Shaping a small binder against a Microbacterium winged helix protein

An arginine on a loop just beyond a short strand was the most distinctive residue of this site, a positive charge beside a patch of small and hydrophobic side chains. The target was a winged helix DNA-binding domain-containing protein from Microbacterium, and the binder was a 66-residue miniprotein. All structures here were computer models, and every effect on binding was predicted from their interfaces, not measured.

Target sequence: MSDVARFLPLSHRSPDDVTTPDRRAQIAALLALAAPVFDAASSDRRRAFLDEAGLSRDIGGGAALGEVADEIAQGRRRSIRELTAVTRAYLGLPGDRPPLPFDIAGAVALAAGAKAPFARRAAIAGHTVRATDAGWTFGRGPEISASADDIVAFLTGVSDTPPRRTRIS

Starting binder: MEEIIEILEEMEDSNEEFSFMIAENGYLFEFKDDVFSLPKEALTEDNPEEKIKEFLEKIKEKYEEQ

Folding the sequences together gives this model.
Amino acid sequence: MSDVARFLPLSHRSPDDVTTPDRRAQIAALLALAAPVFDAASSDRRRAFLDEAGLSRDIGGGAALGEVADEIAQGRRRSIRELTAVTRAYLGLPGDRPPLPFDIAGAVALAAGAKAPFARRAAIAGHTVRATDAGWTFGRGPEISASADDIVAFLTGVSDTPPRRTRIS
Amino acid sequence: MEEIIEILEEMEDSNEEFSFMIAENGYLFEFKDDVFSLPKEALTEDNPEEKIKEFLEKIKEKYEEQ
Repeated sequence: MSDVARFLPLSHRSPDDVTTPDRRAQIAALLALAAPVFDAASSDRRRAFLDEAGLSRDIGGGAALGEVADEIAQGRRRSIRELTAVTRAYLGLPGDRPPLPFDIAGAVALAAGAKAPFARRAAIAGHTVRATDAGWTFGRGPEISASADDIVAFLTGVSDTPPRRTRIS
Repeated sequence: MEEIIEILEEMEDSNEEFSFMIAENGYLFEFKDDVFSLPKEALTEDNPEEKIKEFLEKIKEKYEEQ
């Protein structure tokens, strides 16, 4: 199931079943990456992360993030909007954090590019947006680029720094 | 590869409801409140235009049921 399964179980209807990647697994993966920074953080910072991620249930602030990740991976299905919220929280963590997994960054960037506030959508309109490290692109026109993390941070509002014109060299 | 990109661009022009992303392992499509993936192996040599059209129609049908 790590590859996209374009084949679905048999159905009595026409082949109209469409699947998306399991957002539970994607969210759990992000939480696993965040765990070293989160688990070492103050209670205020842990609470802020959970609030931003939309995972705050007033859990009392004692749970390790790995436990939250396991619960999510085994729980109800999650949406691209829920993945985006966790991604924003992840990008807001201080210090050296691993880059977003490229599949997560791509999905969130594409979704956020469609749903971001008008000013952010306008900033990328008419351009090809390229992730320099992840190799994905979307849009058409003169190329602007940044790392996948920076593109997602801009489109989701974590950063005000837009992608820049791609330097030819 | 260039043929597939041309097909995607024509479909984006004809279907303002979609956006697409070219990724390393395939193609992503944004439609309404979700992002869908089409792996590169689904577009081998047979009828890539037909496969893409079929995939987009499946996405649209999913939202008609809502």

That arginine, the target's Arg140, faced Glu9, Glu12 and Asp13 on the binder's first helix. The binder's first strand made a backbone hydrogen bond from Ile22 to the target's Thr137, while its Met21 lay against the target's Gly106, Leu110, Trp136 and Phe138. Each mutant was built on the running best, initially this design, and compared with it. Swaps always refer to binder residues.

Phe29 to His, Asp34 to Ser and Lys58 to Tyr together ranked far worse. Phe29 had grazed the target's Leu110, Asp34 had formed a salt bridge with its Arg23, and Lys58 had rested on its Asp16 and Val18. The mutant could not be placed reliably on the target, so its contacts were unknown and no single swap could be blamed.

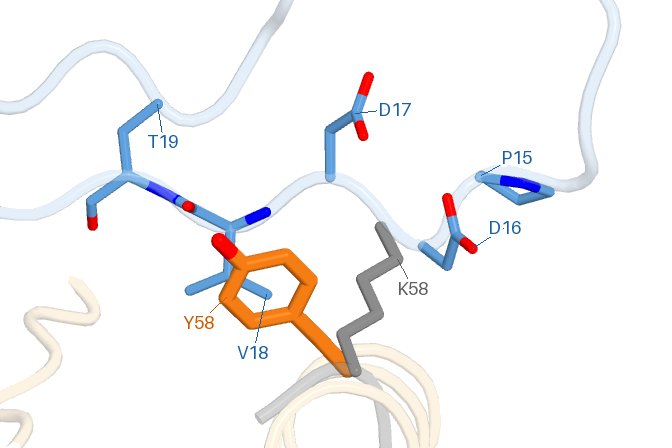
Lys58 to Tyr, overlaid on the earlier pose near the target's Asp16 and Val18, with the old side chain gray, the new one orange and target residues blue. Here and below, any dashes link polar atoms that lie close in one sampled model; a bond that most other predictions lack is treated as absent in the text.

With Glu9 to Val, Phe20 to Arg and Phe36 to Glu, computed binding dropped steeply. Again no dependable pose emerged. Glu9 had leaned on the target's Arg140, Phe20 had skimmed its strand and Leu110, and Phe36 had covered its Val18 and Thr20. Replacing two aromatic rings with charges may have disturbed the binder's fold as well as its interface.

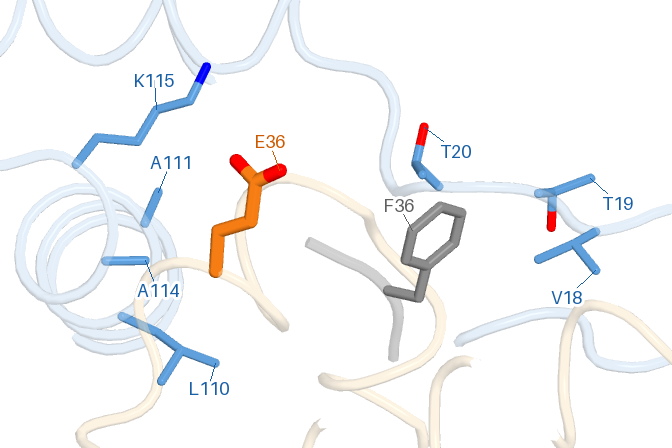
Phe36 to Glu, overlaid on the earlier pose, with the target's Val18, Thr19 and Thr20.

Val35 to Leu, on the third strand, was predicted to destabilize the complex severely. The valine had sat against the target's Ala107 and Ala111, its backbone hydrogen-bonded to the target's Arg23. Leucine left no trustworthy pose. It reaches farther and favors strands less than valine, so it probably fitted this spot poorly.

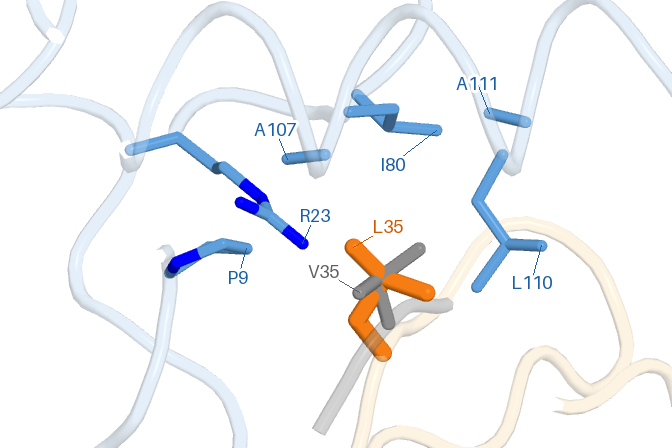
Val35 to Leu, with the target's Arg23, Ile80, Ala107 and Ala111.

Glu30 to Tyr, on the second strand, raised computed binding. The glutamate had touched the target's Leu110 and Ala114, and the tyrosine kept both while extending to Ala111 and Lys115. A broad ring likely suited this mostly nonpolar helix face better than a carboxylate. Elsewhere, the binder's Glu9 gained a salt bridge with Arg140 and its Lys58 lost touch with the target's Asp16. This mutant became the running best.

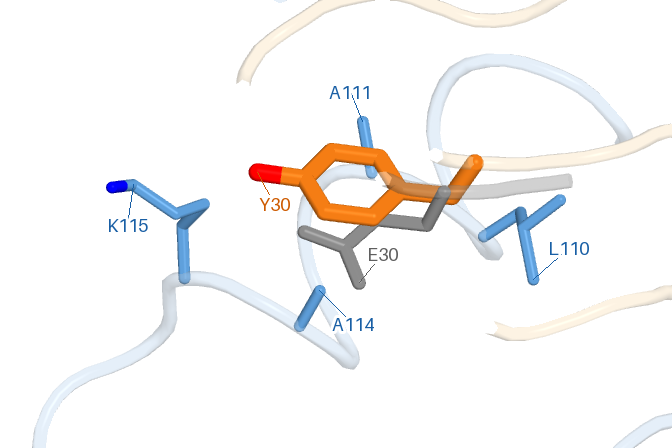
Glu30 to Tyr, with the target's Leu110, Ala111, Ala114 and Lys115.

Glu61 to Val left the ranking about where it was. Neither side chain, on the binder's second helix, made lasting contact with the target, and the swap was not kept.

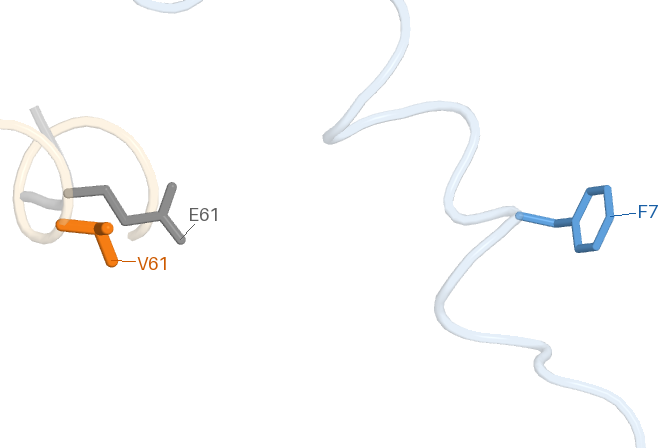
Glu61 to Val, with the target's Phe7.

Val35 to Ser ranked worse. In the running best, the valine nestled against the target's Ile80, Ala107 and Ala111. Serine lost that packing, though it hydrogen-bonded to the target's Arg23 and, through the backbone, to Thr20. Polar bonds apparently could not replace a well-fitted hydrophobic group.

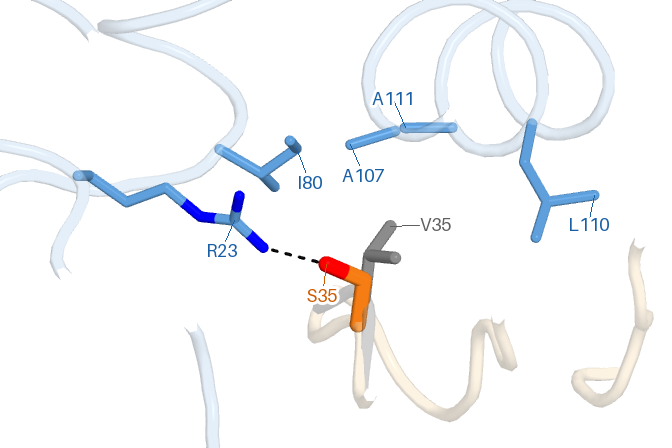
Val35 to Ser, with the target's Arg23, Ile80, Ala107 and Ala111.

Glu9 to Asn, Phe20 to Tyr and Glu24 to Lys were together predicted to stabilize the complex. Asn9 still lay against the target's Arg140, without the salt bridge. Tyr20 kept the phenylalanine's light contacts and also brushed Arg140. Lys24, in a loop, skimmed the target's Phe102, Asp133, Ala134 and Gly135, where the glutamate had reached only Ala134. A positive charge near Asp133 may have helped, but the credit could not be divided. All three swaps passed into the new running best.

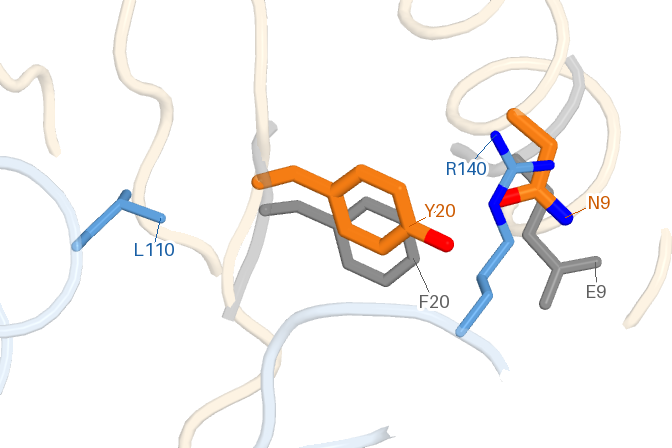
Phe20 to Tyr and Glu9 to Asn, with the target's Leu110 and Arg140.

Ala23 to Gln, Asp34 to Glu and Lys62 to Phe made little difference to computed binding. Gln23 pressed on the target's Phe102 and Trp136, which alanine had only grazed. Asp34 by now merely brushed the target's Thr20 and Ile80, whereas Glu34 lay against both and formed a salt bridge with Arg23. The binder's Phe36 also picked up Thr20, while position 62 stayed clear of the target. The added contacts brought no evident gain, and the running best stood.

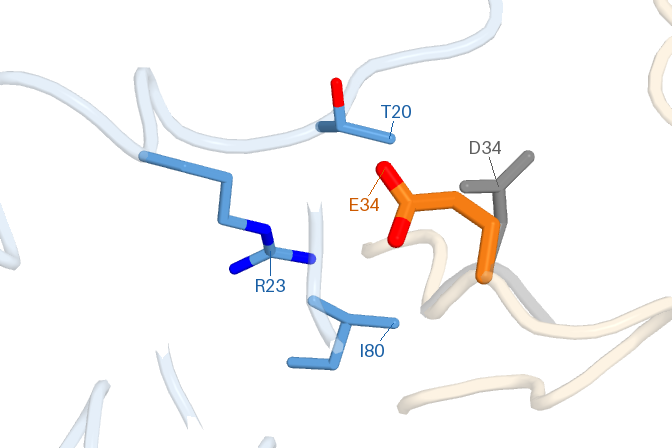
Asp34 to Glu, with the target's Thr20, Arg23 and Ile80.

Combining Asn9 to Glu, Val35 to Ile and Phe55 to Leu sent computed binding down. Glu9 regained its salt bridge with the target's Arg140, and the binder's Ser37 newly met the target's Pro21. Ile35 kept the backbone bond but traded the target's Ala107 for Leu110, and Leu55 held the target's Val18 while losing Asp17. A poorer fit at position 35 would agree with the leucine and serine mutants, though the other swaps could have contributed.

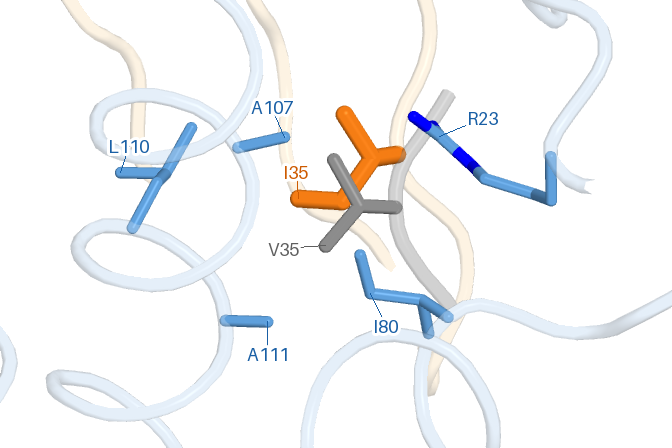
Val35 to Ile, with the target's Ile80, Ala107, Leu110 and Ala111.

The mutant carrying Asn9 to Leu, Glu12 to Asp and Tyr20 to Phe ranked worse. Leu9 still rested on the target's Arg140, but the shorter Asp12 lost the glutamate's salt bridge to it, and Phe20 no longer brushed it. A looser hold on this arginine was a plausible cause, with no one swap singled out.

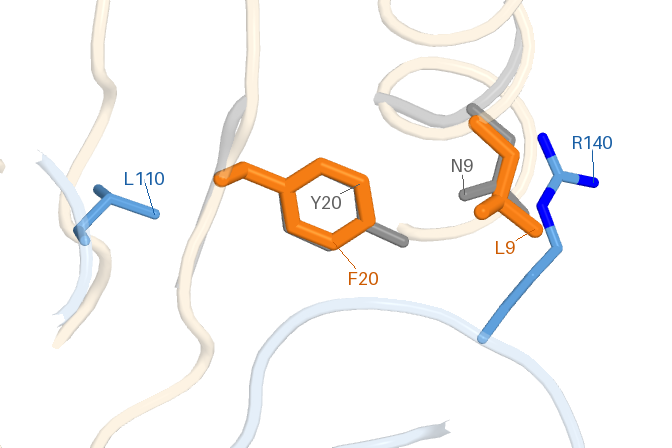
Tyr20 to Phe and Asn9 to Leu, with the target's Leu110 and Arg140.

Asp34 to Glu, this time alone, ranked level with the running best and was dropped. The longer acid again bridged to the target's Arg23 and lay on Thr20, while the binder's Leu28 slipped off the target's Ala107. Exposed salt bridges compete with water, which may explain why this one earned so little.

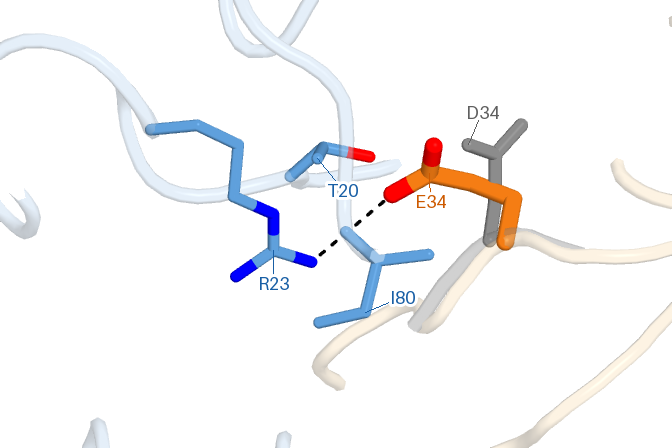
Asp34 to Glu as a single swap, with the target's Thr20, Arg23 and Ile80.

Computed binding held steady for Lys62 to Phe by itself, and the lysine stayed. Neither residue engaged the target consistently. The binder's Leu28 lost the target's Ala107 here too, without apparent cost.

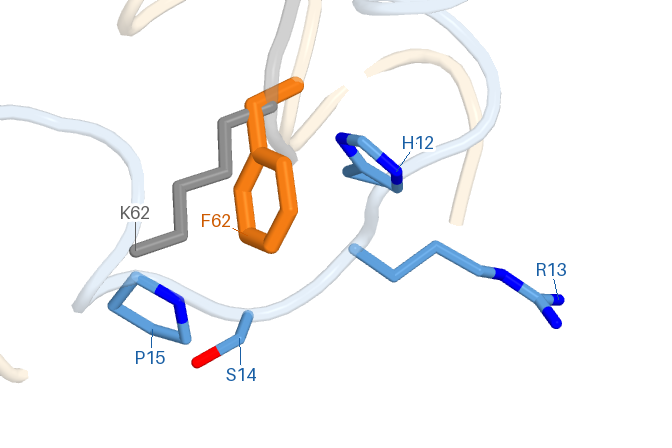
Lys62 to Phe, with the old binder overlaid on the new pose, near the target's His12, Arg13, Ser14 and Pro15.

Ala23 to Gln alone was predicted neither to stabilize nor to destabilize the complex, and was not adopted. Alanine had skimmed the target's Phe102 and Trp136, and glutamine settled against Trp136. There seemed to be room here but little reward for a polar filler.

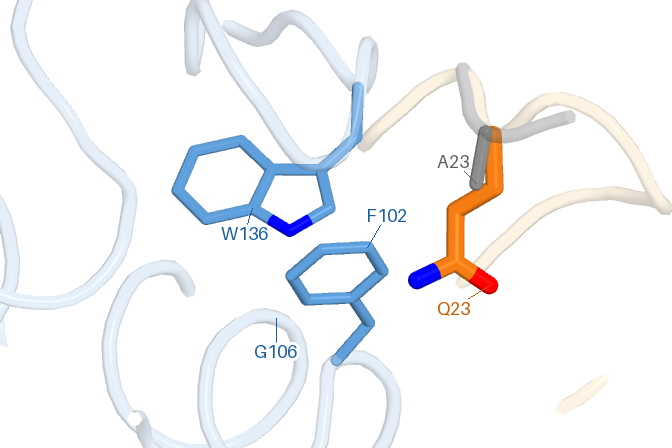
Ala23 to Gln, with the target's Phe102, Gly106 and Trp136.

For Tyr63 to Phe, the ranking was essentially unchanged. The swap removed a hydroxyl from a second-helix ring that had no regular target partner before or after, and the tyrosine was retained.

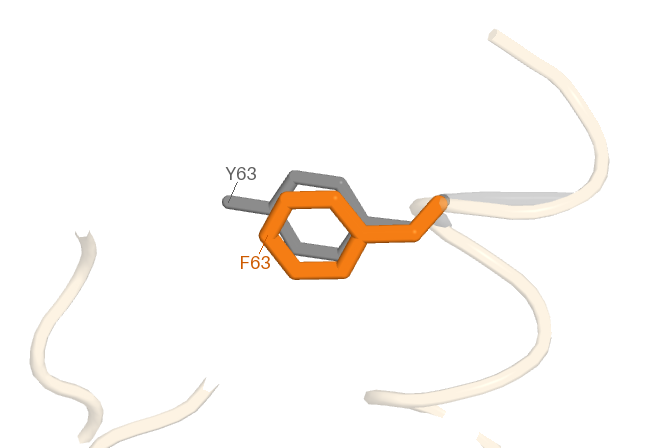
Tyr63 to Phe, with no target residue near enough to draw.

Asp13 to Ile, Phe29 to Tyr and Asp33 to Ser lowered computed binding sharply. Ile13 only grazed the target's Arg140, where aspartate had made a salt bridge. Tyr29 skimmed the target's Leu110 as before, and Ser33 kept faint contact with its Ile80 and Lys115 but lost Arg81. Removing acids near positive target residues was a likely cause, although the new hydroxyl at position 29 might have upset the binder's own packing.

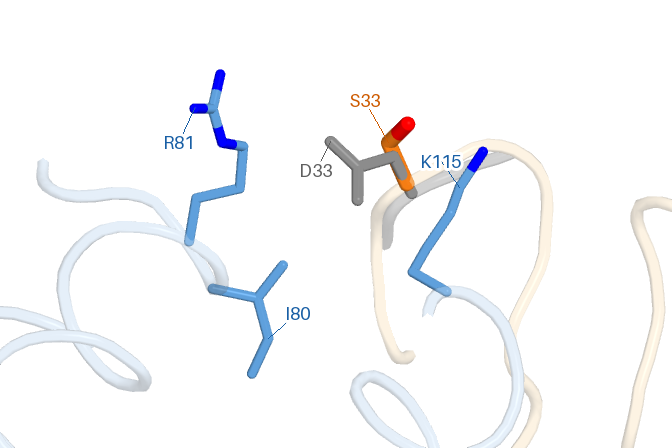
Asp33 to Ser, with the target's Ile80, Arg81 and Lys115.

Asp13 to Ser, Asn25 to Ser and Leu28 to Pro together ranked much worse. No credible pose was found. Asp13 had paired with the target's Arg140, Asn25 had rested on its Phe102, and Leu28 had covered its Gly106 and Ala107. Proline lacks a backbone NH and may have broken the second strand, so Asp13's own share remained uncertain.

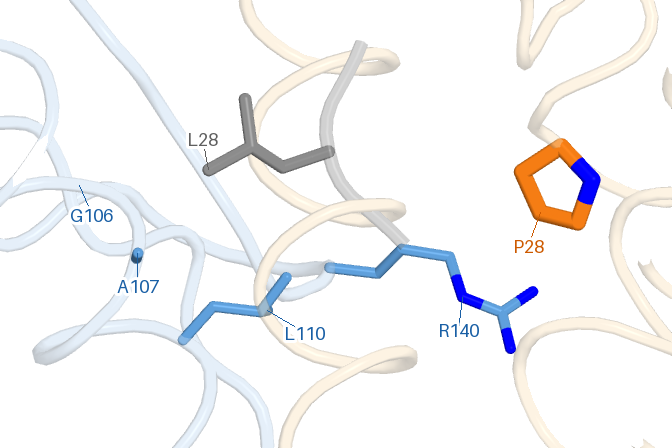
Leu28 to Pro, overlaid on the earlier pose, with the target's Gly106, Ala107 and Leu110.

Glu54 to Lys scarcely moved computed binding and was set aside. The charge reversal fell on the second helix, where neither residue held on to the target.

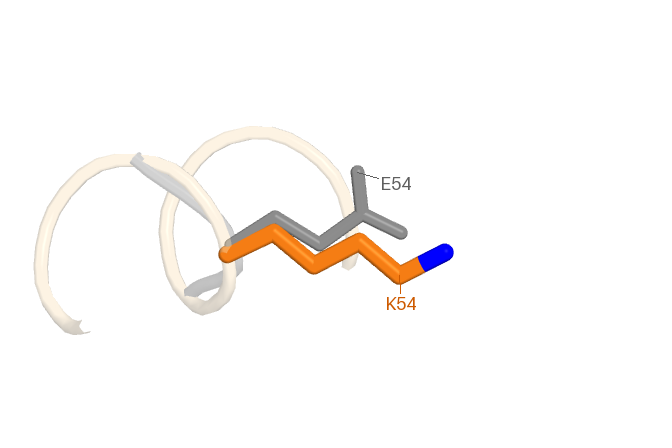
Glu54 to Lys, with the old binder overlaid on the new pose and no target residue within drawing range.

Phe36 to His ranked about the same, so the running best was unaltered. Phenylalanine had lain on the target's Val18, while histidine only brushed its Thr19 and Thr20. Losing that packing cost nothing clear, suggesting it was peripheral.

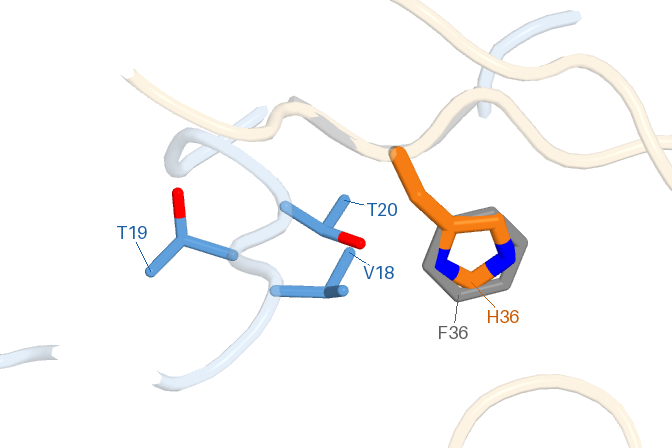
Phe36 to His, with the target's Val18, Thr19 and Thr20.

The best design overall carried Glu30 to Tyr along with Glu9 to Asn, Phe20 to Tyr and Glu24 to Lys. It ranked better than the start, and its interface was modelled with confidence.

Final binder: MEEIIEILNEMEDSNEEFSYMIAKNGYLFYFKDDVFSLPKEALTEDNPEEKIKEFLEKIKEKYEEQ

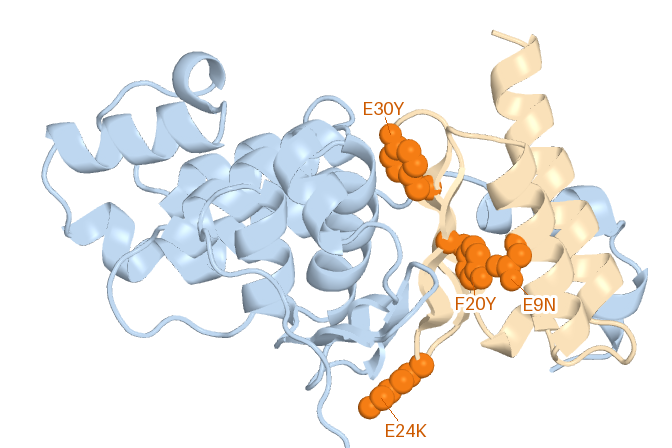
The final complex, with the target pale blue, the binder pale orange and side chains that differ from the start as orange spheres.

The predictions favored close nonpolar coverage of the target helix running from Gly106 to Lys115. That meant tyrosine at binder position 30, the only gain traced to a single swap, and a compact valine at 35 against the target's Ile80, Ala107 and Ala111. The binder's Met21 and Leu28 completed that surface, and Ile22 bonded to the target's strand, though none was tested alone. The target's Arg140 appeared to want Glu12 and Asp13, with no need for another acid at binder position 9. That reading, like the support for Asn9, Tyr20 and Lys24, rested on combined swaps.

The models argued against a larger or polar residue at 35, shortening or removing the acids at 12 and 13, and probably proline in the second strand or charges replacing Phe20 and Phe36. Extra contacts from 23 and 34, and swaps at 54 and 61 to 63, brought no predicted benefit.